# Reading a minibinder's interface with a CopC domain

Our starting design is a 69-residue minibinder that lays two helices against a CopC domain-containing protein from Hyphomicrobium sp. GJ21.

Target: MSKIRTLMFLGAVNLAGLSSAAVAHPKLIGTMPEANAVVTTGPSEIRLIFSERLEPSFSGAELKTQAGQKVDAGKAASDAKDTKQLVIPLPSPLPAGTYNVDWHAVAADSHPVKGSFSFTVKP

Starting binder: QFHFFFDESSGEDRELFENLVRLLRRNHDNVRERVEKARELVRFLFDWPGEKYGVDKDEFIEALKEALA

Predicted structure:
Amino acid sequence: MSKIRTLMFLGAVNLAGLSSAAVAHPKLIGTMPEANAVVTTGPSEIRLIFSERLEPSFSGAELKTQAGQKVDAGKAASDAKDTKQLVIPLPSPLPAGTYNVDWHAVAADSHPVKGSFSFTVKP
Amino acid sequence: QFHFFFDESSGEDRELFENLVRLLRRNHDNVRERVEKARELVRFLFDWPGEKYGVDKDEFIEALKEALA
């Protein structure tokens, strides 16, 4: 048995019993709004795009104003067509300002990950 | 212990418990590793602001350890 660090781009992982992917944990590969984006209209949802499938029941986000005031956000759900995306609905329009998003997620392989990003809504 | 937990918890707490057992059994064959991951995940989830749980974190972990044994 050679190296267990088989690269994921070897099409069919042909080795029976391959235990885990070469990637040790999920990675956030994008957000909508993008990190540090300046948008003209407050979004109706936040999207988190990951390298792996997530468990939405173990995942979520907290939105805060620049002053640290909590902003109501809905429960995280997987996108119906892409389970590598979490969708967090925003029930109320966001006023102009800068917002911090603290997020957490658990991948289907049981690895937890968390992080944060910010975006700004123009006056 | 399992019965006690469900008699006092909400449906969300019971669903979380069952989902964690499934996740951990699916991903970890070693009982010791499953228990260590369970502890890690419960602390990770219970410490996330904005979530409220009807049971004590340590009691939840103990119930999971028994279910994963």

On the binder's first helix, Leu16, Asn19, Leu20 and Leu23 gather around target Phe58, while Arg26 forms a salt bridge with target Glu55. On the second, Leu41 and Phe44 cover target Val106 and Pro112, and Leu45 reaches target Phe58. Just beyond, binder Trp48 meets target His104.

Every structure and binding outcome here is computed, not measured. Each round edits the binder and compares it with the parent, the best design so far.

## Round 1: F2P/E12A

Phe2, in a loop, has no lasting target contact, and Glu12, on the first helix, grazes target Lys75. How does F2P/E12A look for binding?

Result: Promising; predicted binding improves, and this becomes the parent. Neither new residue keeps hold of the target, so the contacts do not explain the gain.

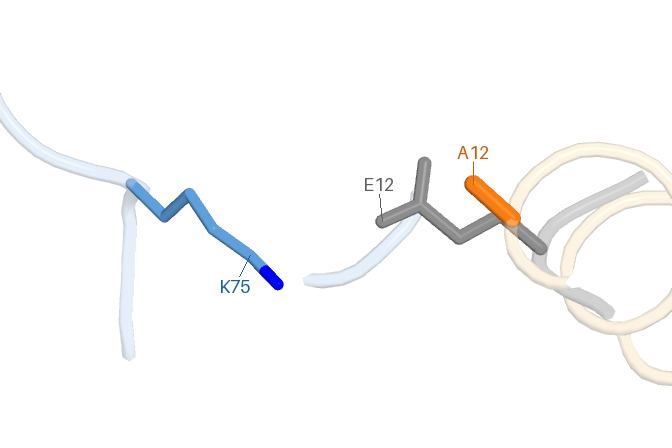
E12A near target Lys75, with the old side chain gray, the new one orange and the target blue. These views use one predicted model apiece and draw its polar contacts as dashes; a bond that most other predictions lack is treated as absent in the text.

## Round 2: R26L/K37L

Arg26 pairs with target Glu55, hydrogen-bonds to the backbone of target Ala108 and lies near the like-charged target Arg53. Lys37, on the second helix, brushes target Ser110. Should R26L/K37L be considered a gain-of-binding variant?

Result: No, it loses heavily in predicted binding, and no reliable pose emerges. Leucine forms neither salt bridges nor side-chain hydrogen bonds, which may matter at either position.

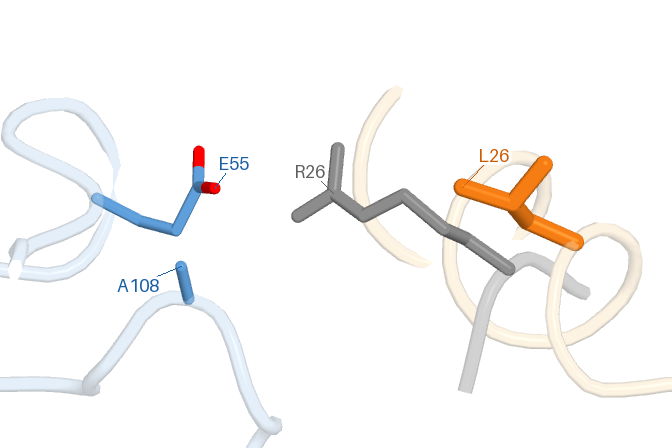
R26L laid onto the parent's pose, with target Glu55 and Ala108.

## Round 3: L45A/G50A

Leu45 rests against target Phe58, and Gly50, in the loop after the second helix, skims target Glu62 and Lys70. Does L45A/G50A gain or lose affinity?

Result: It loses a great deal of predicted affinity. Ala45 still reaches target Phe58, but Ala50 makes no lasting contact and the pose shifts. Binder Leu16 picks up target Ser57, while Arg26 loses its hydrogen bond to target Ala108 and Trp48 leaves target Asp102 and Trp103. Reduced hydrophobic bulk or a stiffer loop could be responsible.

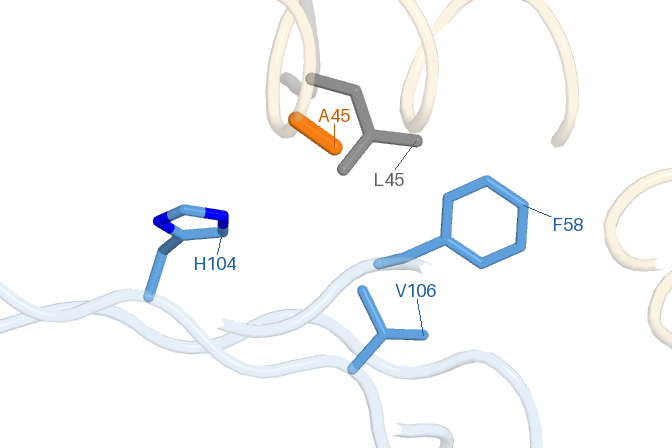
L45A with target Phe58, His104 and Val106.

## Round 4: L20Y/N27D

Leu20 lies against target Phe58. Asn27, ending the first helix, hydrogen-bonds to the backbone of target Ala108 and touches target Asp109 and Ser110. What are the prospects for L20Y/N27D?

Result: Very poor; predicted binding deteriorates sharply, with no trustworthy pose. Tyrosine may crowd the leucine's space, and the new aspartate may repel target Asp109.

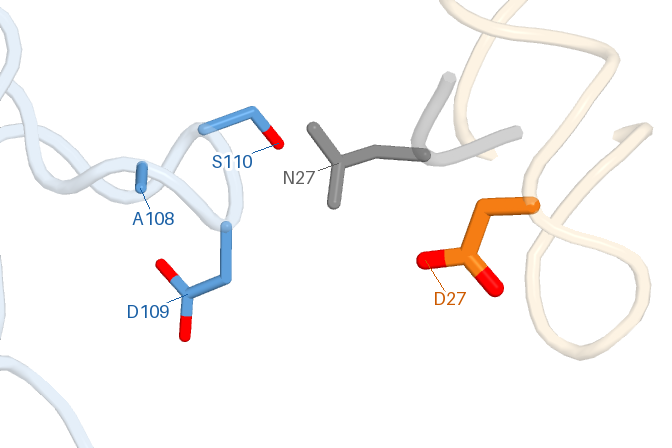
N27D laid onto the parent's pose, with target Ala108, Asp109 and Ser110.

## Round 5: L20R/L23I

Both leucines touch target Phe58, and Leu23 also reaches target Glu55, Ala108 and Ser110. Is L20R/L23I a gain-of-binding variant?

Result: No, predicted binding falls steeply, and the binder cannot be placed with confidence. Arginine brings charge into a hydrophobic cluster, while isoleucine branches close to the backbone and suits a helix less well. Either could do the damage.

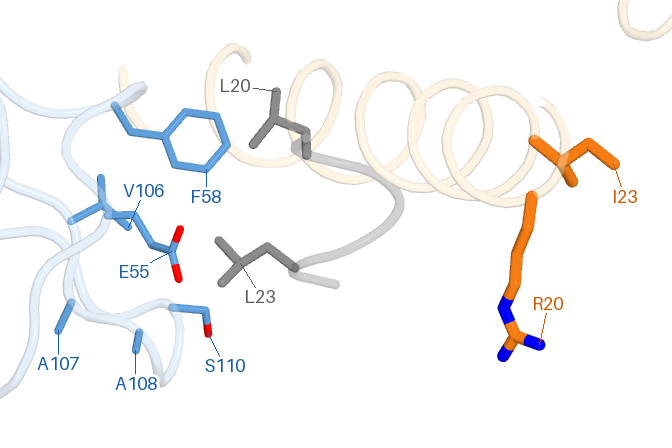
L20R/L23I laid onto the parent's pose, with target Glu55, Phe58, Val106, Ala107, Ala108 and Ser110.

## Round 6: K37E/L41K

Lys37 just reaches target Ser110, and Leu41 covers target Val106 and Pro112. Which way does K37E/L41K move affinity?

Result: It loses much of its predicted affinity, leaving no dependable pose. Burying lysine against valine and proline is probably costly, though the charge reversal at position 37 may contribute.

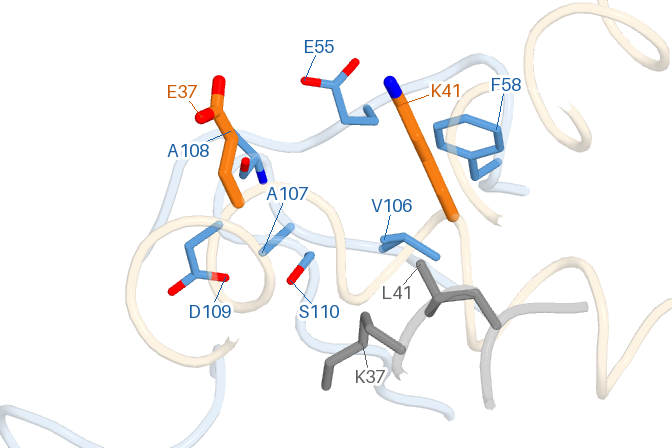
K37E/L41K laid onto the parent's pose, with target Glu55, Phe58 and the stretch from Val106 to Ser110.

## Round 7: L20I/G50S

Leu20 sits against target Phe58, and Gly50 lightly touches target Glu62 and Lys70. How does binding look with L20I/G50S?

Result: Poor; predicted binding deteriorates. Ile20 keeps target Phe58 and Ser50 settles against target Glu62, but binder Leu41 loses target Pro112. Even these modest changes of shape may disturb how the helices sit.

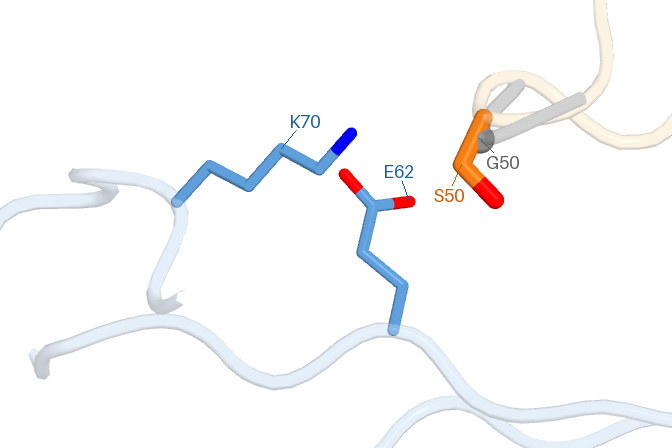
G50S with target Glu62 and Lys70.

## Round 8: E8G/G50V

Glu8, in a loop, makes no regular target contact, while Gly50 skims target Glu62 and Lys70. Should we count E8G/G50V as a gain of binding?

Result: No, it is predicted to lose binding. Neither new residue engages the target, and binder Trp48 loses both its contact with target Trp103 and its hydrogen bond to target His104. Valine may distort the loop, although E8G cannot be excluded.

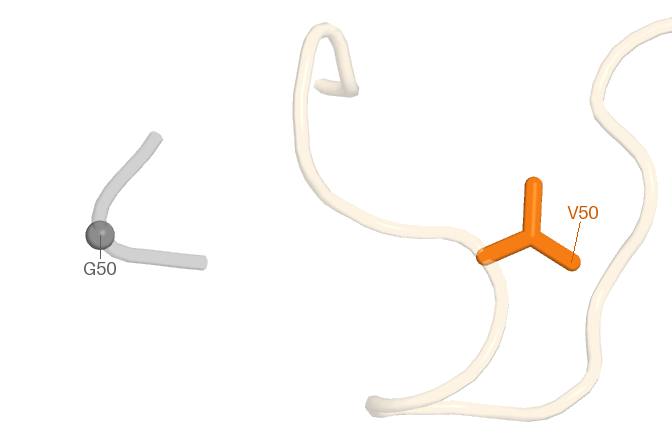
G50V, with the parent laid onto the new pose and no target residue close enough to draw.

## Round 9: R26N/G50H

Arg26 bonds with target Glu55 and the backbone of target Ala108, and Gly50 borders target Glu62 and Lys70. Does R26N/G50H gain or lose affinity against the parent?

Result: It loses predicted affinity. His50 leans on target Glu62, but the short, neutral Asn26 falls out of contact. The missing salt bridge and the missing glycine are both plausible causes.

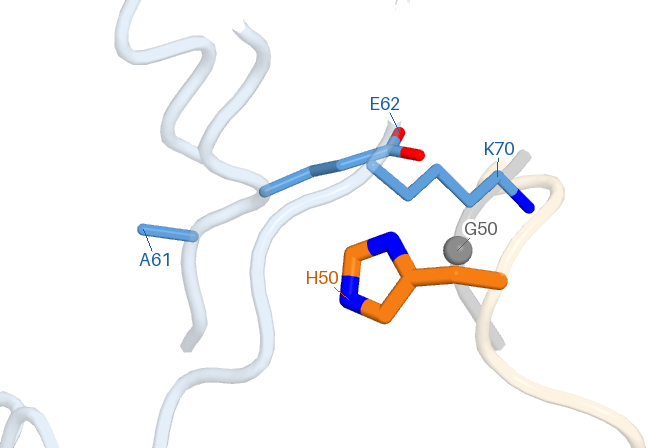
G50H with target Ala61, Glu62 and Lys70.

## Round 10: L23I/K37E

Leu23 nestles among target Glu55, Phe58, Ala108 and Ser110, and Lys37 grazes that same serine. What is the outlook for L23I/K37E?

Result: Very poor; predicted binding drops sharply, without a credible pose. Each edit has appeared in another heavy loss, but neither alone. Isoleucine may fit badly, or glutamate may be unwelcome near the target loop carrying Asp109.

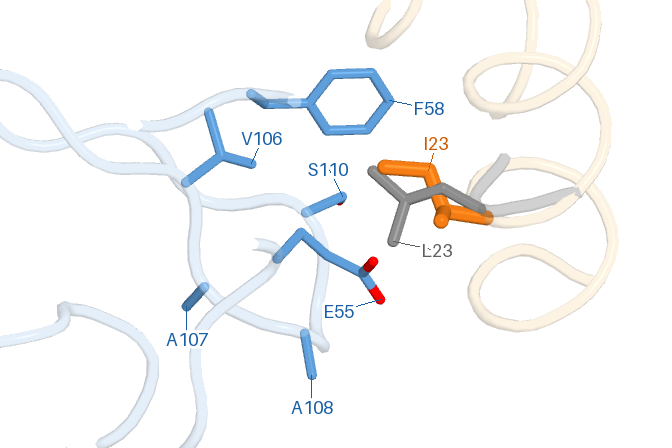
L23I with target Glu55, Phe58, Val106, Ala107, Ala108 and Ser110.

## Round 11: G50Q

Gly50, with its faint contacts to target Glu62 and Lys70, now changes alone. Is G50Q a gain-of-binding variant?

Result: No, it loses predicted binding, and Gln50 finds no stable partner. Every replacement here has accompanied a loss, and this one isolates the position. The loop probably needs a backbone shape that glycine adopts most easily.

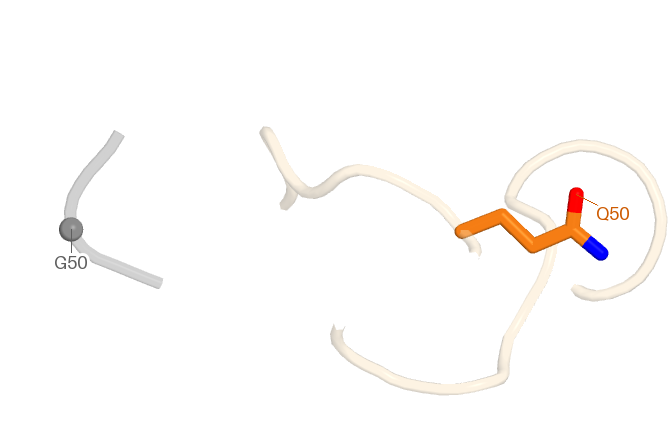
G50Q, with the parent laid onto the new pose and no target residue near enough to show.

## Round 12: W48A

Trp48, in the same loop, spreads over target Asp102, Trp103, His104 and Lys114 and hydrogen-bonds to the histidine. Does W48A gain or lose affinity?

Result: It gains predicted affinity and becomes the parent. Ala48 still touches target His104, and binder Pro49 now rests on target Glu62 and Asp102. Removing the bulky ring apparently lets the loop settle against the target, so a residue rich in contacts need not be the best fit.

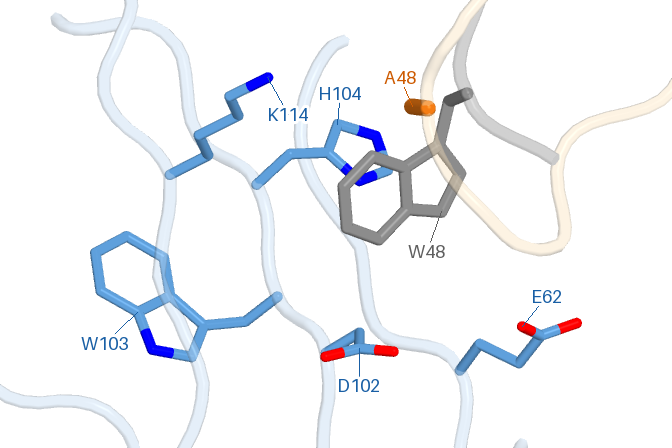
W48A with target Glu62, Asp102, Trp103, His104 and Lys114.

## Round 13: L23F/H28F

Leu23 touches target Glu55, Phe58, Ala108 and Ser110. His28, in the loop between the helices, hydrogen-bonds to that serine. How does L23F/H28F look for binding?

Result: Promising; predicted binding improves, and both edits join the parent. Phe23 keeps the leucine's partners, and Phe28 lies against target Ser110. Binder Lys37 now presses on that serine, and Glu40 on target Pro112. Meanwhile Arg26 and Asn27 lose their hydrogen bonds to target Ala108, and Asn27 loosens from target Asp109. Fuller packing may outweigh those bonds, but neither edit can take the credit alone.

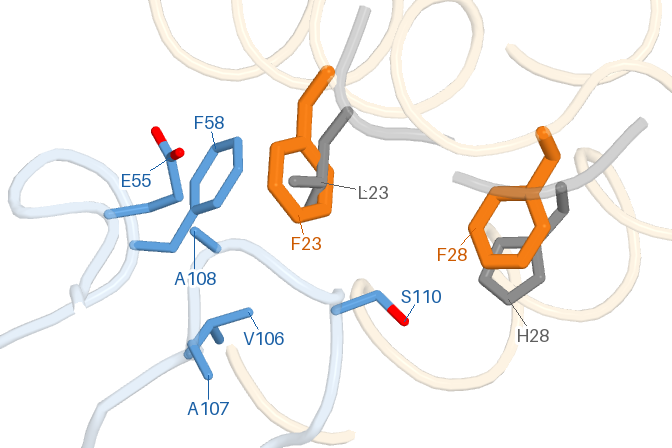
L23F/H28F with target Glu55, Phe58, Val106, Ala107, Ala108 and Ser110.

## Round 14: R26Q/K37V

Arg26 retains its salt bridge with target Glu55, and Lys37 now hydrogen-bonds to target Ser110. Should R26Q/K37V be considered a gain of binding?

Result: No, predicted binding declines. Gln26 disengages, Val37 only grazes the serine, and binder Glu40 and Leu41 both lose target Pro112. Long, positive side chains seem to suit these positions, though neither has been changed alone.

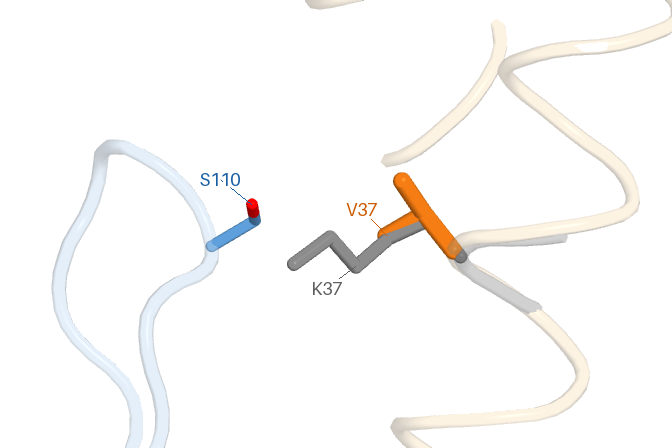
K37V with target Ser110.

## Round 15: F23W

Phe23 fills the space among target Glu55, Phe58, Ala108 and Ser110. Does F23W raise or lower affinity?

Result: It lowers predicted affinity. Trp23 hydrogen-bonds to target Glu55 but leaves target Ala108, and binder Lys37 gains a bond to the backbone of target Ser110. However, Arg26 loses its salt bridge, Phe28 leaves target Ser110 and Glu40 leaves target Pro112. The larger ring probably displaces its neighbours.

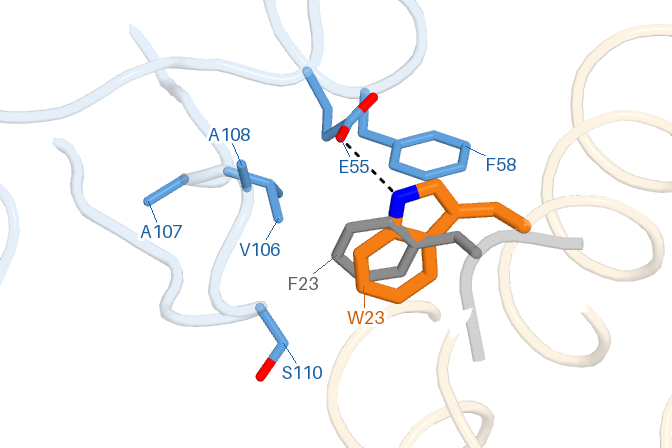
F23W with target Glu55, Phe58, Val106, Ala107, Ala108 and Ser110.

## Round 16: N19D/N27R

Asn19 touches target Phe58, and Asn27 now only brushes target Ala108 and Asp109. What should we expect of N19D/N27R?

Result: Unremarkable, with predicted binding about unchanged, so the parent stays. Asp19 keeps target Phe58, and Arg27 hydrogen-bonds to the backbone of target Asp109. Both positions may be tolerant, or the effects may cancel.

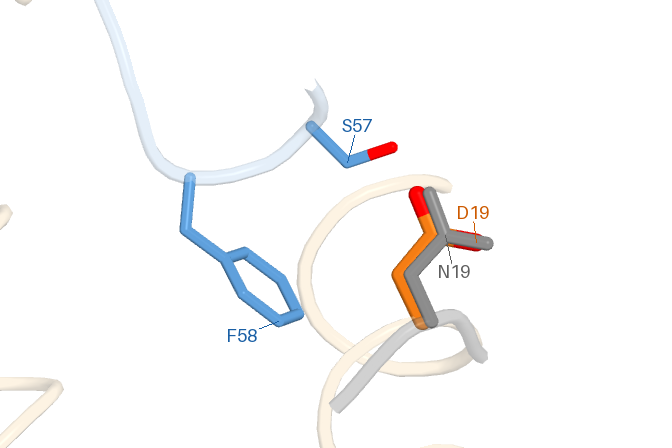
N19D with target Ser57 and Phe58.

## What this target wants

The best design comes from round 13 and carries F2P/E12A/L23F/H28F/W48A. Its interface is confidently modelled, and its predicted binding is far better than the starting design's.

Final binder: QPHFFFDESSGADRELFENLVRFLRRNFDNVRERVEKARELVRFLFDAPGEKYGVDKDEFIEALKEALA

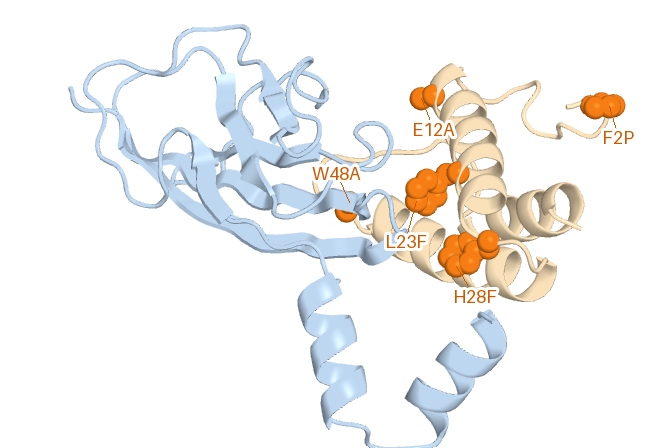
The final complex, target pale blue and binder pale orange, with side chains that differ from the start as orange spheres.

The predictions favor a hydrophobic center, with binder Leu16, Leu20, Phe23 and Leu45 around target Phe58, and binder Leu41 and Phe44 over target Val106 and Pro112. Phe44 also reaches target His104, Val113 and Lys114, but it and Leu16 remain untested. Phenylalanines at binder positions 23 and 28 are favored as a pair.

At the rim, they favor long, positive side chains: binder Arg26 for target Glu55 and Lys37 for target Ser110. In the loop after the second helix, they favor a small residue at 48 and glycine at 50, with Pro49 against target Glu62 and Asp102.

They disfavor tryptophan at binder positions 23 and 48 and a side chain at 50. On the weaker evidence of paired edits, they also disfavor charge at 20 or 41, other shapes at 20, isoleucine at 23, alanine at 45, acids at 27 or 37, and giving up Arg26 or Lys37.